The target is a pentatricopeptide repeat-containing, chloroplastic-like protein from Salvia divinorum, possibly a single domain of it.

Target sequence: MANKGCLPDVVTYTVLIAALCEEGRMGEAKDMMTQMANKGCLPNSVTYNVFVQGLLKRNKTDDAILLLKEMDARGGCTLNATTILMLSEPLRREGKDSVIFDVVIKLLPKKV

Starting nanobody binder, numbered sequentially: EVQLVESGGGLVQAGGSLRLSCVASGISISGSFMAWYRQPPGNERDWVATIFTSELRYADSVKGRFTVSRDNAKNTLYLQMNSLEPEDTATYYCWDVERDIWGQGTLVTVSS

This is the structural model for those sequences.
């Protein structure tokens, strides 16, 4: 579905965030996400999944957890299978943090 | 080939019990992120319960009545359903969340 009334649109912001993550520029990616939200262009499931994956690829697990908490607090977004798979290894290693598991459970699709 | 096969569904009177099985083949589900969902007639699939390693979480509607367990030797996930209500009538599915693989479902009908 094209968002003709929002330029840059959510897709454009998400592509830029992904590119910044690939370059290791995580602080700029976070600033971009804040900028899009401040301009009324709300991050969606794709935006969050891309950024969480970017953080996990760079071993920024603590930052990924913070972003997951933000994703949960905003509501209406879910994790995709790729992100869940990437989270499984950190969760097994740190597996007694029920708060993180609870957040991941909240971000699973409740209706399919 | 990788498959999940549910069984154990059937017709039961309200207040009764059933145990559902989800047998995995082609993969090991030991420690895997697994879930039970149910699809009431004419509706979407609703989340029922999740297991990851030994951590369990349940939907509020089934807490205290349903129990998930996993038998690693049999590569099988179980859903023990007690104190069944007509509202529990649904097709029950197991889901390997990490691999995004669903079973075919098993129908549970609870009569009043």
């Amino acid at each position: 579905m094209a968002n003709k009334g929002c330029l840059p649109d959510v897709v454009t912001y998400t592509v830029l965030i992904a590119a910044l993550c690939e370059e290791g520029r995580m602080g700029e990616a976070k600033d971009m996400m804040t900028q899009m939200a401040n301009k009324g262009c709300l991050p969606n499931s794709v935006t969050y999944n891309v950024f969480v994956q970017g953080l996990l690829k760079r071993n920024k697990t603590d930052d990924a957890i913070l972003l997951l908490k933000e994703m949960d607090a905003r509501g209406g977004c879910t994790l995709n299978a790729t992100t869940i798979l990437m989270l499984s290894e950190p969760l097994r290693r740190e597996g007694k943090d029920s708060v993180i598991f609870d957040v991941v459970i909240k971000l699973l699709p409740k209706k399919v | 080939e990788v498959q999940l096969v549910e069984s154990g569904g059937g017709l039961v009177q309200a207040g009764g019990s059933l145990r559902l099985s989800c047998v995995a083949s082609g993969i090991s589900i030991s420690g895997s992120f697994m879930a039970w969902y149910r699809q009431p007639p004419g509706n979407e699939r609703d989340w029922v319960a999740t297991i990851f390693t030994s951590e369990l979480r349940y939907a509020d509607s089934v807490k205290g009545r349903f129990t998930v367990s996993r038998d690693n030797a049999k590569n099988t996930l179980y859903l023990q359903m007690n104190s069944l209500e007509p509202e529990d009538t649904a097709t029950y599915y197991c889901w390997d969340v990490e691999r995004d693989i669903w079973g075919q479902g098993t129908l549970v009908t609870v009569s009043s």

All structures, and all verdicts on whether a mutation raises, lowers or preserves binding, are computed rather than measured.

## Step 1: Positions 53, 57, 98 and 100

Problem: Are the binder mutations T to V at position 53, R to Y at 57, E to D at 98 and D to R at 100 predicted to compromise recognition?

Solution: Yes, severely, and the starting design remains the current lead. Its R57 and E98 form salt bridges with target D102 and R92. Removing one charge and shortening the other side chain may disrupt both, but the variant cannot be placed reliably.

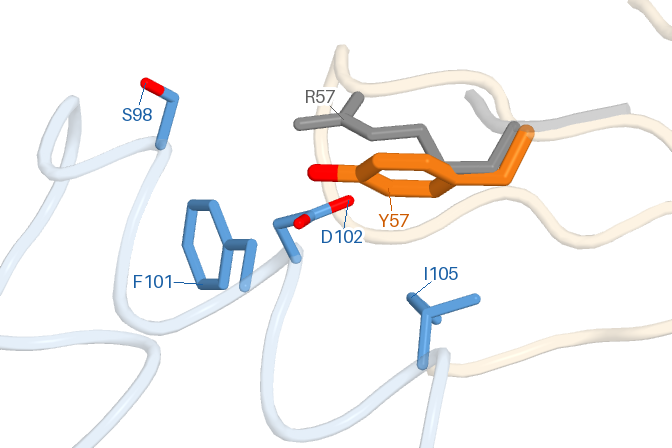
R to Y at position 57 near target F101, D102 and I105, with the old side chain gray, the new one orange and target residues blue. Dashes in these pictures mark polar contacts in a single prediction; a bond that most other predictions lack is treated as absent in the text.

## Step 2: Position 53

Problem: Does T to D at position 53 tighten predicted binding?

Solution: No, it is about as tight, so the lead stays. Binder T53 only grazes target R92, whereas D53 forms a salt bridge with it, apparently for little net benefit.

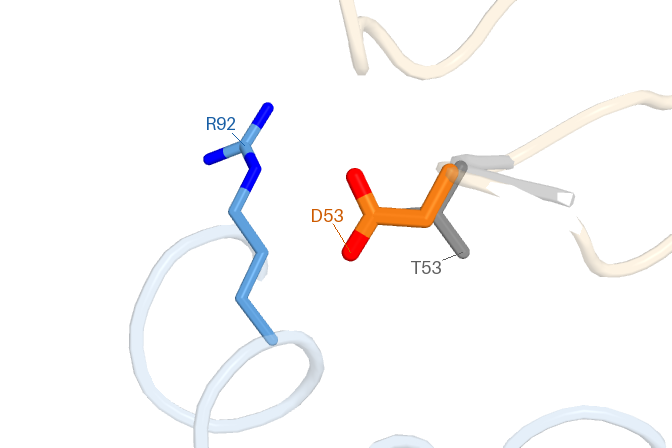
T to D at position 53, beside target R92.

## Step 3: Positions 50, 55, 57 and 98

Problem: Estimate the combined effect of T to W at position 50, E to L at 55, R to Y at 57 and E to N at 98.

Solution: They likely impair binding greatly and are dropped. Binder W50 adds contacts with target L108 and K110, and L55 with K96, but neutral Y57 and N98 lose the salt bridges to target D102 and R92. Those losses may outweigh the added packing.

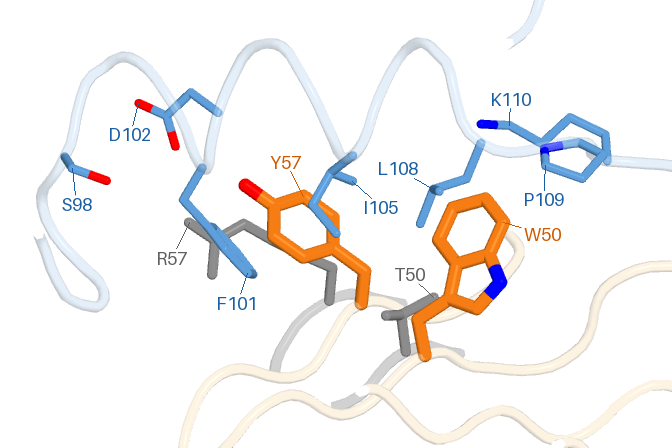
T to W at position 50 and R to Y at 57, near target D102, I105 and L108.

## Step 4: Position 98

Problem: Determine how E to A at position 98 compares with the current lead in predicted binding.

Solution: It falls short and is discarded. Alanine touches target I84 and L85 but cannot replace glutamate's hydrogen bond to target S88 or salt bridge to R92, suggesting that these polar contacts matter.

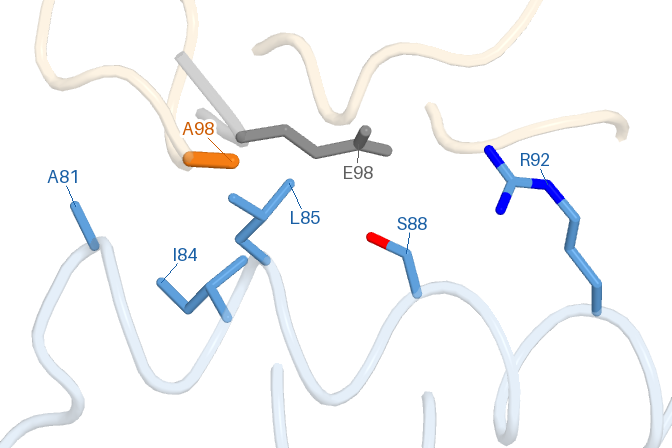
E to A at position 98, near target L85, S88 and R92.

## Step 5: Position 95

Problem: Should W to R at position 95 be considered a gain-of-binding mutation?

Solution: Yes, it gains predicted binding and becomes the lead. Binder W95 rests against target P109, while R95 merely brushes V112. Binder W47 picks up target L108, but the contacts do not readily explain the gain.

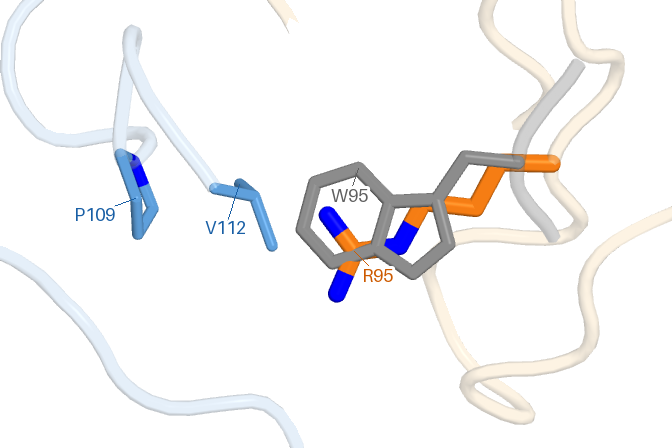
W to R at position 95, near target P109 and V112.

## Step 6: Positions 32, 33, 95 and 98

Problem: Would the binder fare better or worse after S to V at position 32, F to S at 33, R to K at 95 and E to D at 98?

Solution: Far worse, with no dependable predicted arrangement, so the lead stands. Binder F33 covers target I84, F101, V104 and I105. Small, polar serine would leave that hydrophobic patch exposed, though all four mutations may contribute.

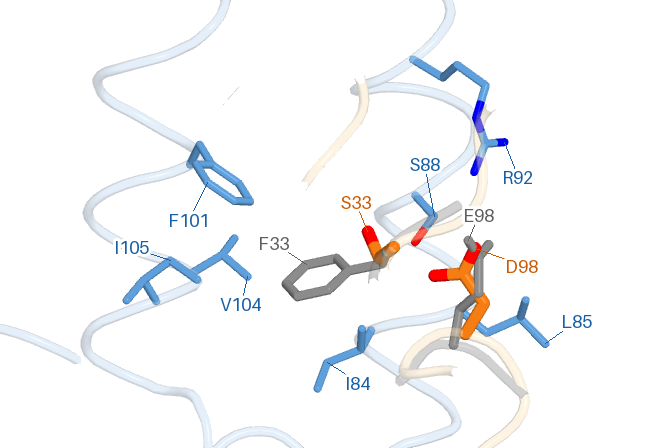
E to D at position 98 and F to S at 33, overlaid on the earlier pose near target I84, R92 and F101.

## Step 7: Position 50

Problem: Is T to E at position 50 expected to compromise recognition?

Solution: Yes, severely, and it is dropped. Binder T50 lies against target I105. The variant's placement is uncertain, but burying a longer, charged side chain beside that hydrophobic residue is probably costly.

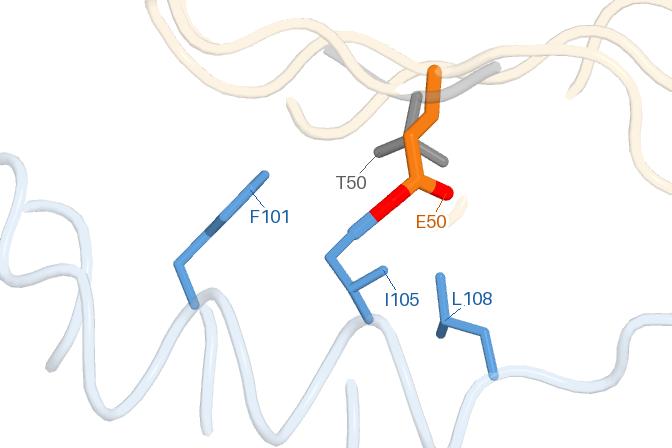
T to E at position 50, near target F101, I105 and L108.

## Step 8: Positions 33, 52, 97 and 100

Problem: Do F to A at position 33, F to R at 52, V to W at 97 and D to S at 100 tighten predicted binding?

Solution: No, they greatly weaken it and are discarded. No trustworthy complex emerges. Both binder rings touching target F101 disappear, and binder R52 would bring positive charge near target R92; either could hurt.

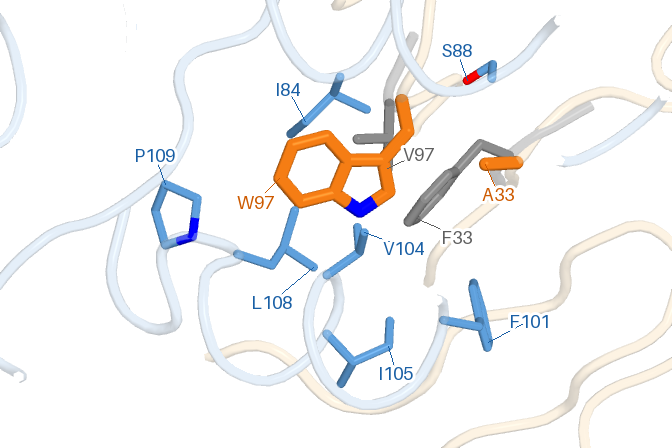
V to W at position 97 and F to A at 33, overlaid on the earlier pose near target I84, F101 and L108.

## Step 9: Position 57

Problem: Estimate whether R to K at position 57 improves, impairs or maintains binding.

Solution: It likely maintains binding, and the lead keeps R57. Lysine loses a hydrogen bond to target S98's backbone but preserves the D102 salt bridge and contact with F101 and I105. Either long, positive side chain seems adequate.

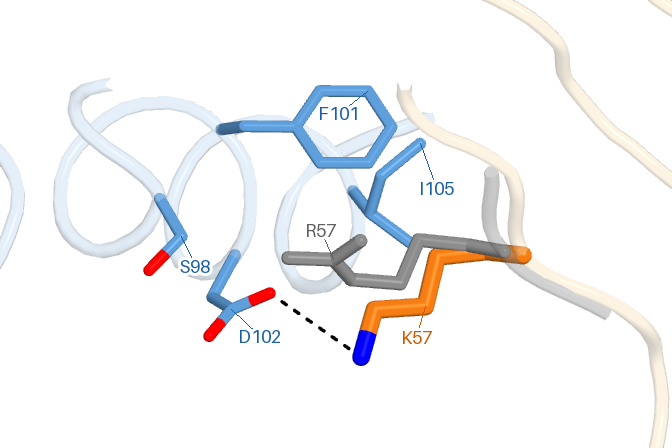
R to K at position 57, near target S98, F101, D102 and I105.

## Step 10: Position 97

Problem: Determine whether V to L at position 97 retains, exceeds or falls short of the current lead's predicted binding.

Solution: It exceeds it and is carried forward with R95. Valine reaches only target I84, while the longer leucine spans I84 and L108, plausibly filling this hydrophobic surface better. Nearby, binder T50 replaces W47 against target L108.

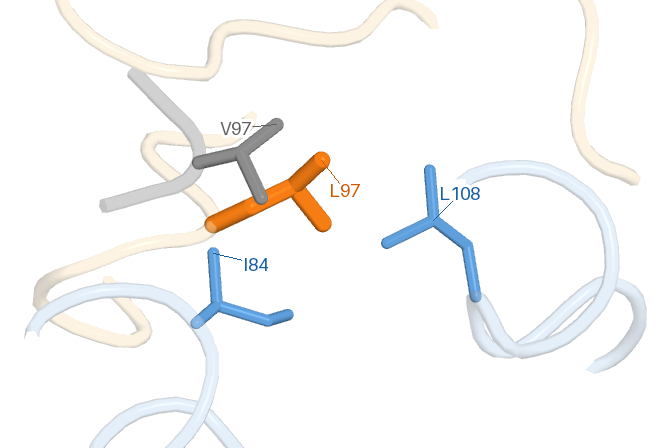
V to L at position 97, near target I84 and L108.

## Step 11: Positions 53, 57, 95 and 97

Problem: Do T to D at position 53, R to K at 57, R to W at 95 and L to V at 97 make a gain-of-binding variant?

Solution: No, predicted binding falls sharply, and the lead holds. Binder V97 loses target L108, W95 returns to target P109, and D53 only skims target R92. The first two mutations were neutral individually, so undoing both earlier gains is the likelier cause.

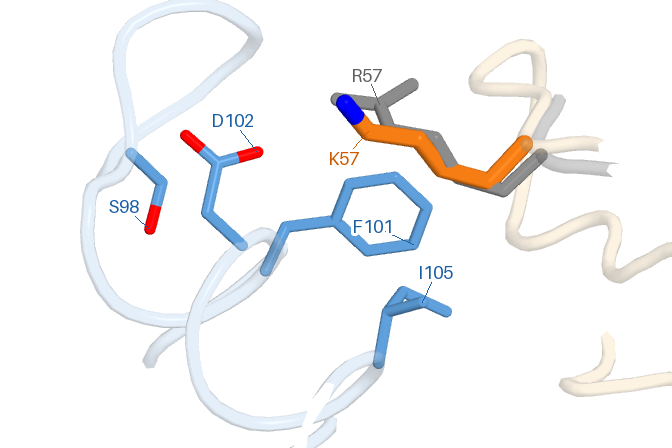
R to K at position 57, beside target F101, D102 and I105.

## Step 12: Positions 32, 33, 98 and 100

Problem: Would binding be better or worse after S to N at position 32, F to I at 33, E to R at 98 and D to F at 100?

Solution: Far worse in the prediction, so these are dropped. The variant has no reliable placement. Binder R98 could repel target R92, which glutamate attracts, and binder I33 offers no ring to the patch around target F101.

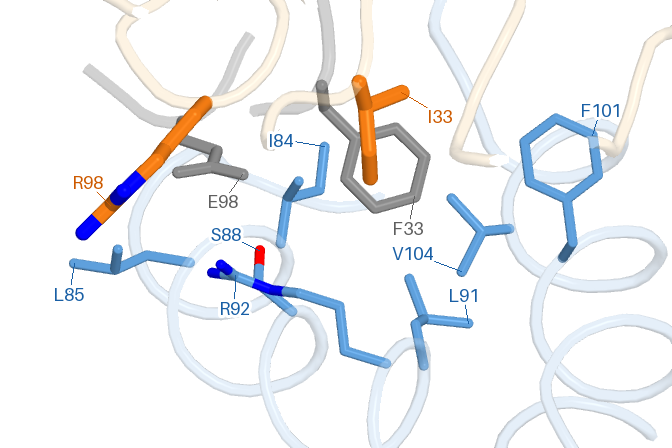
E to R at position 98 and F to I at 33, near target S88, R92 and F101.

## Step 13: Position 56

Problem: Is L to T at position 56 predicted to compromise recognition?

Solution: No, recognition is essentially unaffected, and the lead stays. Binder L56 has no consistent partner, and T56 only grazes target F101. Binder E98 loses its hydrogen bond to target S88 as F33 gains contact there, with no evident net cost.

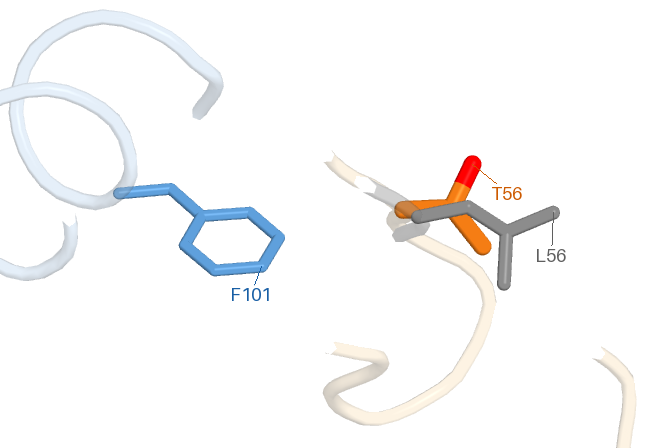
L to T at position 56, near target F101.

## Step 14: Position 52

Problem: Does F to I at position 52 give tighter predicted binding than the current lead?

Solution: No, weaker, so F52 stays. Both side chains touch target S88, L91, R92 and F101, although binder L97 loses target I84. A broad aromatic ring may cover this surface better than a branched chain.

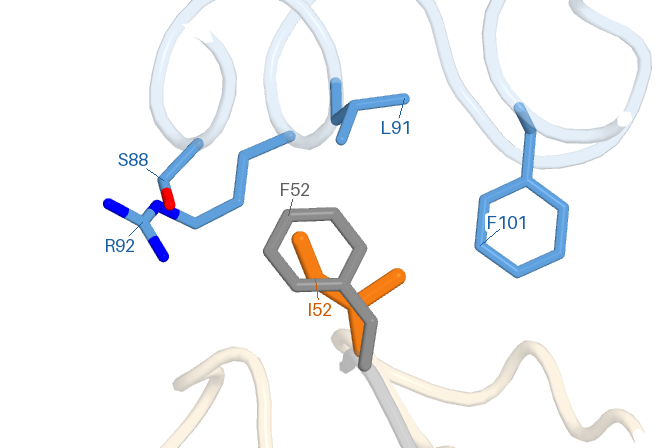
F to I at position 52, near target S88, L91, R92 and F101.

## Step 15: Positions 33, 52, 53 and 55

Problem: Estimate the combined effect of F to W at positions 33 and 52, T to D at 53 and E to R at 55.

Solution: They likely improve binding, and all four join the lead. Binder W33 keeps most of its hydrophobic partners and hydrogen-bonds to target S88. Binder W52 retains target F101 but otherwise shifts to R93, D97 and I100.

Binder D53 forms a salt bridge with target R93, despite the like charge of target D97 nearby. Binder R55 lies along target D97, S98 and F101, where positive charge may suit. Binder G31 loses its backbone hydrogen bond to target R92. No single mutation can be credited.

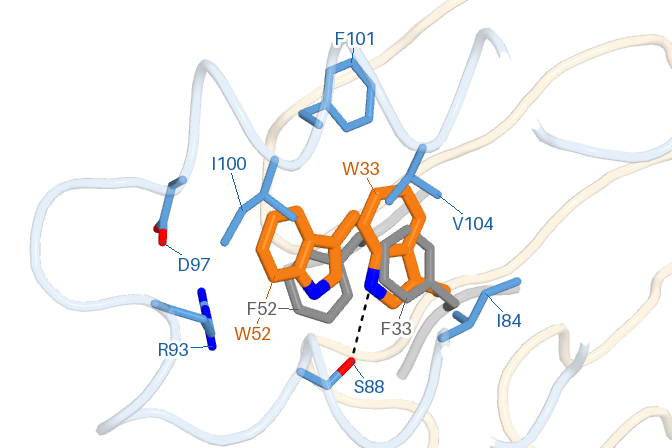
F to W at positions 33 and 52, near target S88, R93, I100 and F101.

## Step 16: Positions 52, 57, 95 and 97

Problem: Determine how W to L at position 52, R to K at 57, R to W at 95 and L to I at 97 affect predicted binding.

Solution: The variant falls far short of the current lead and is discarded. Binder L52 trades target R93, D97 and I100 for L91 and R92. Binder I97 scarcely reaches target I84 and L108, W95 has no lasting partner, and K57 and W33 lose target F101. Poorer packing probably contributes.

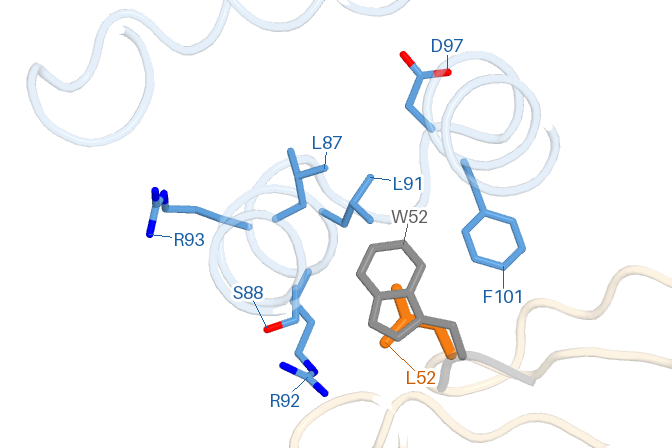
W to L at position 52, near target L91, R92, R93 and F101.

## What this target wants

The best design comes from step 15 and is predicted to bind far better than the start, with a confidently modelled interface.

Final sequence: EVQLVESGGGLVQAGGSLRLSCVASGISISGSWMAWYRQPPGNERDWVATIWDSRLRYADSVKGRFTVSRDNAKNTLYLQMNSLEPEDTATYYCRDLERDIWGQGTLVTVSS

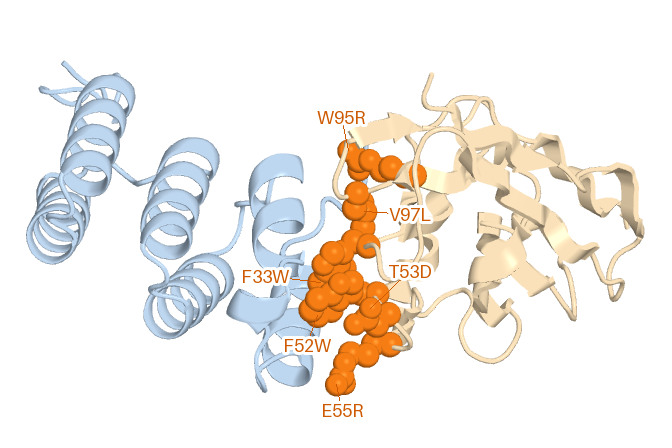
The final complex, with the target pale blue, the binder pale orange and changed side chains as orange spheres.

The predictions favor covering the target's hydrophobic surface at I84, F101, V104, I105 and L108 with aromatic rings at binder positions 33 and 52, leucine at 97 and compact threonine at 50. Binder Y37, R45, D46 and W47 hold the target's tail, P109 to V112, through backbone hydrogen bonds and a salt bridge, though none is varied here.

They also favor a long, positive side chain at binder position 57 for target D102, and glutamate at 98 beside target S88, although its R92 salt bridge is absent from the final model. Arginine beats tryptophan at binder position 95 for unclear reasons, while D53 and R55 are favored only together with the two new tryptophans.

On these predictions, avoid glutamate at binder position 50, isoleucine at 52 and alanine at 98. Nonaromatic residues at 33 and uncharged ones at 57 are suspect too, though they appear only alongside other mutations.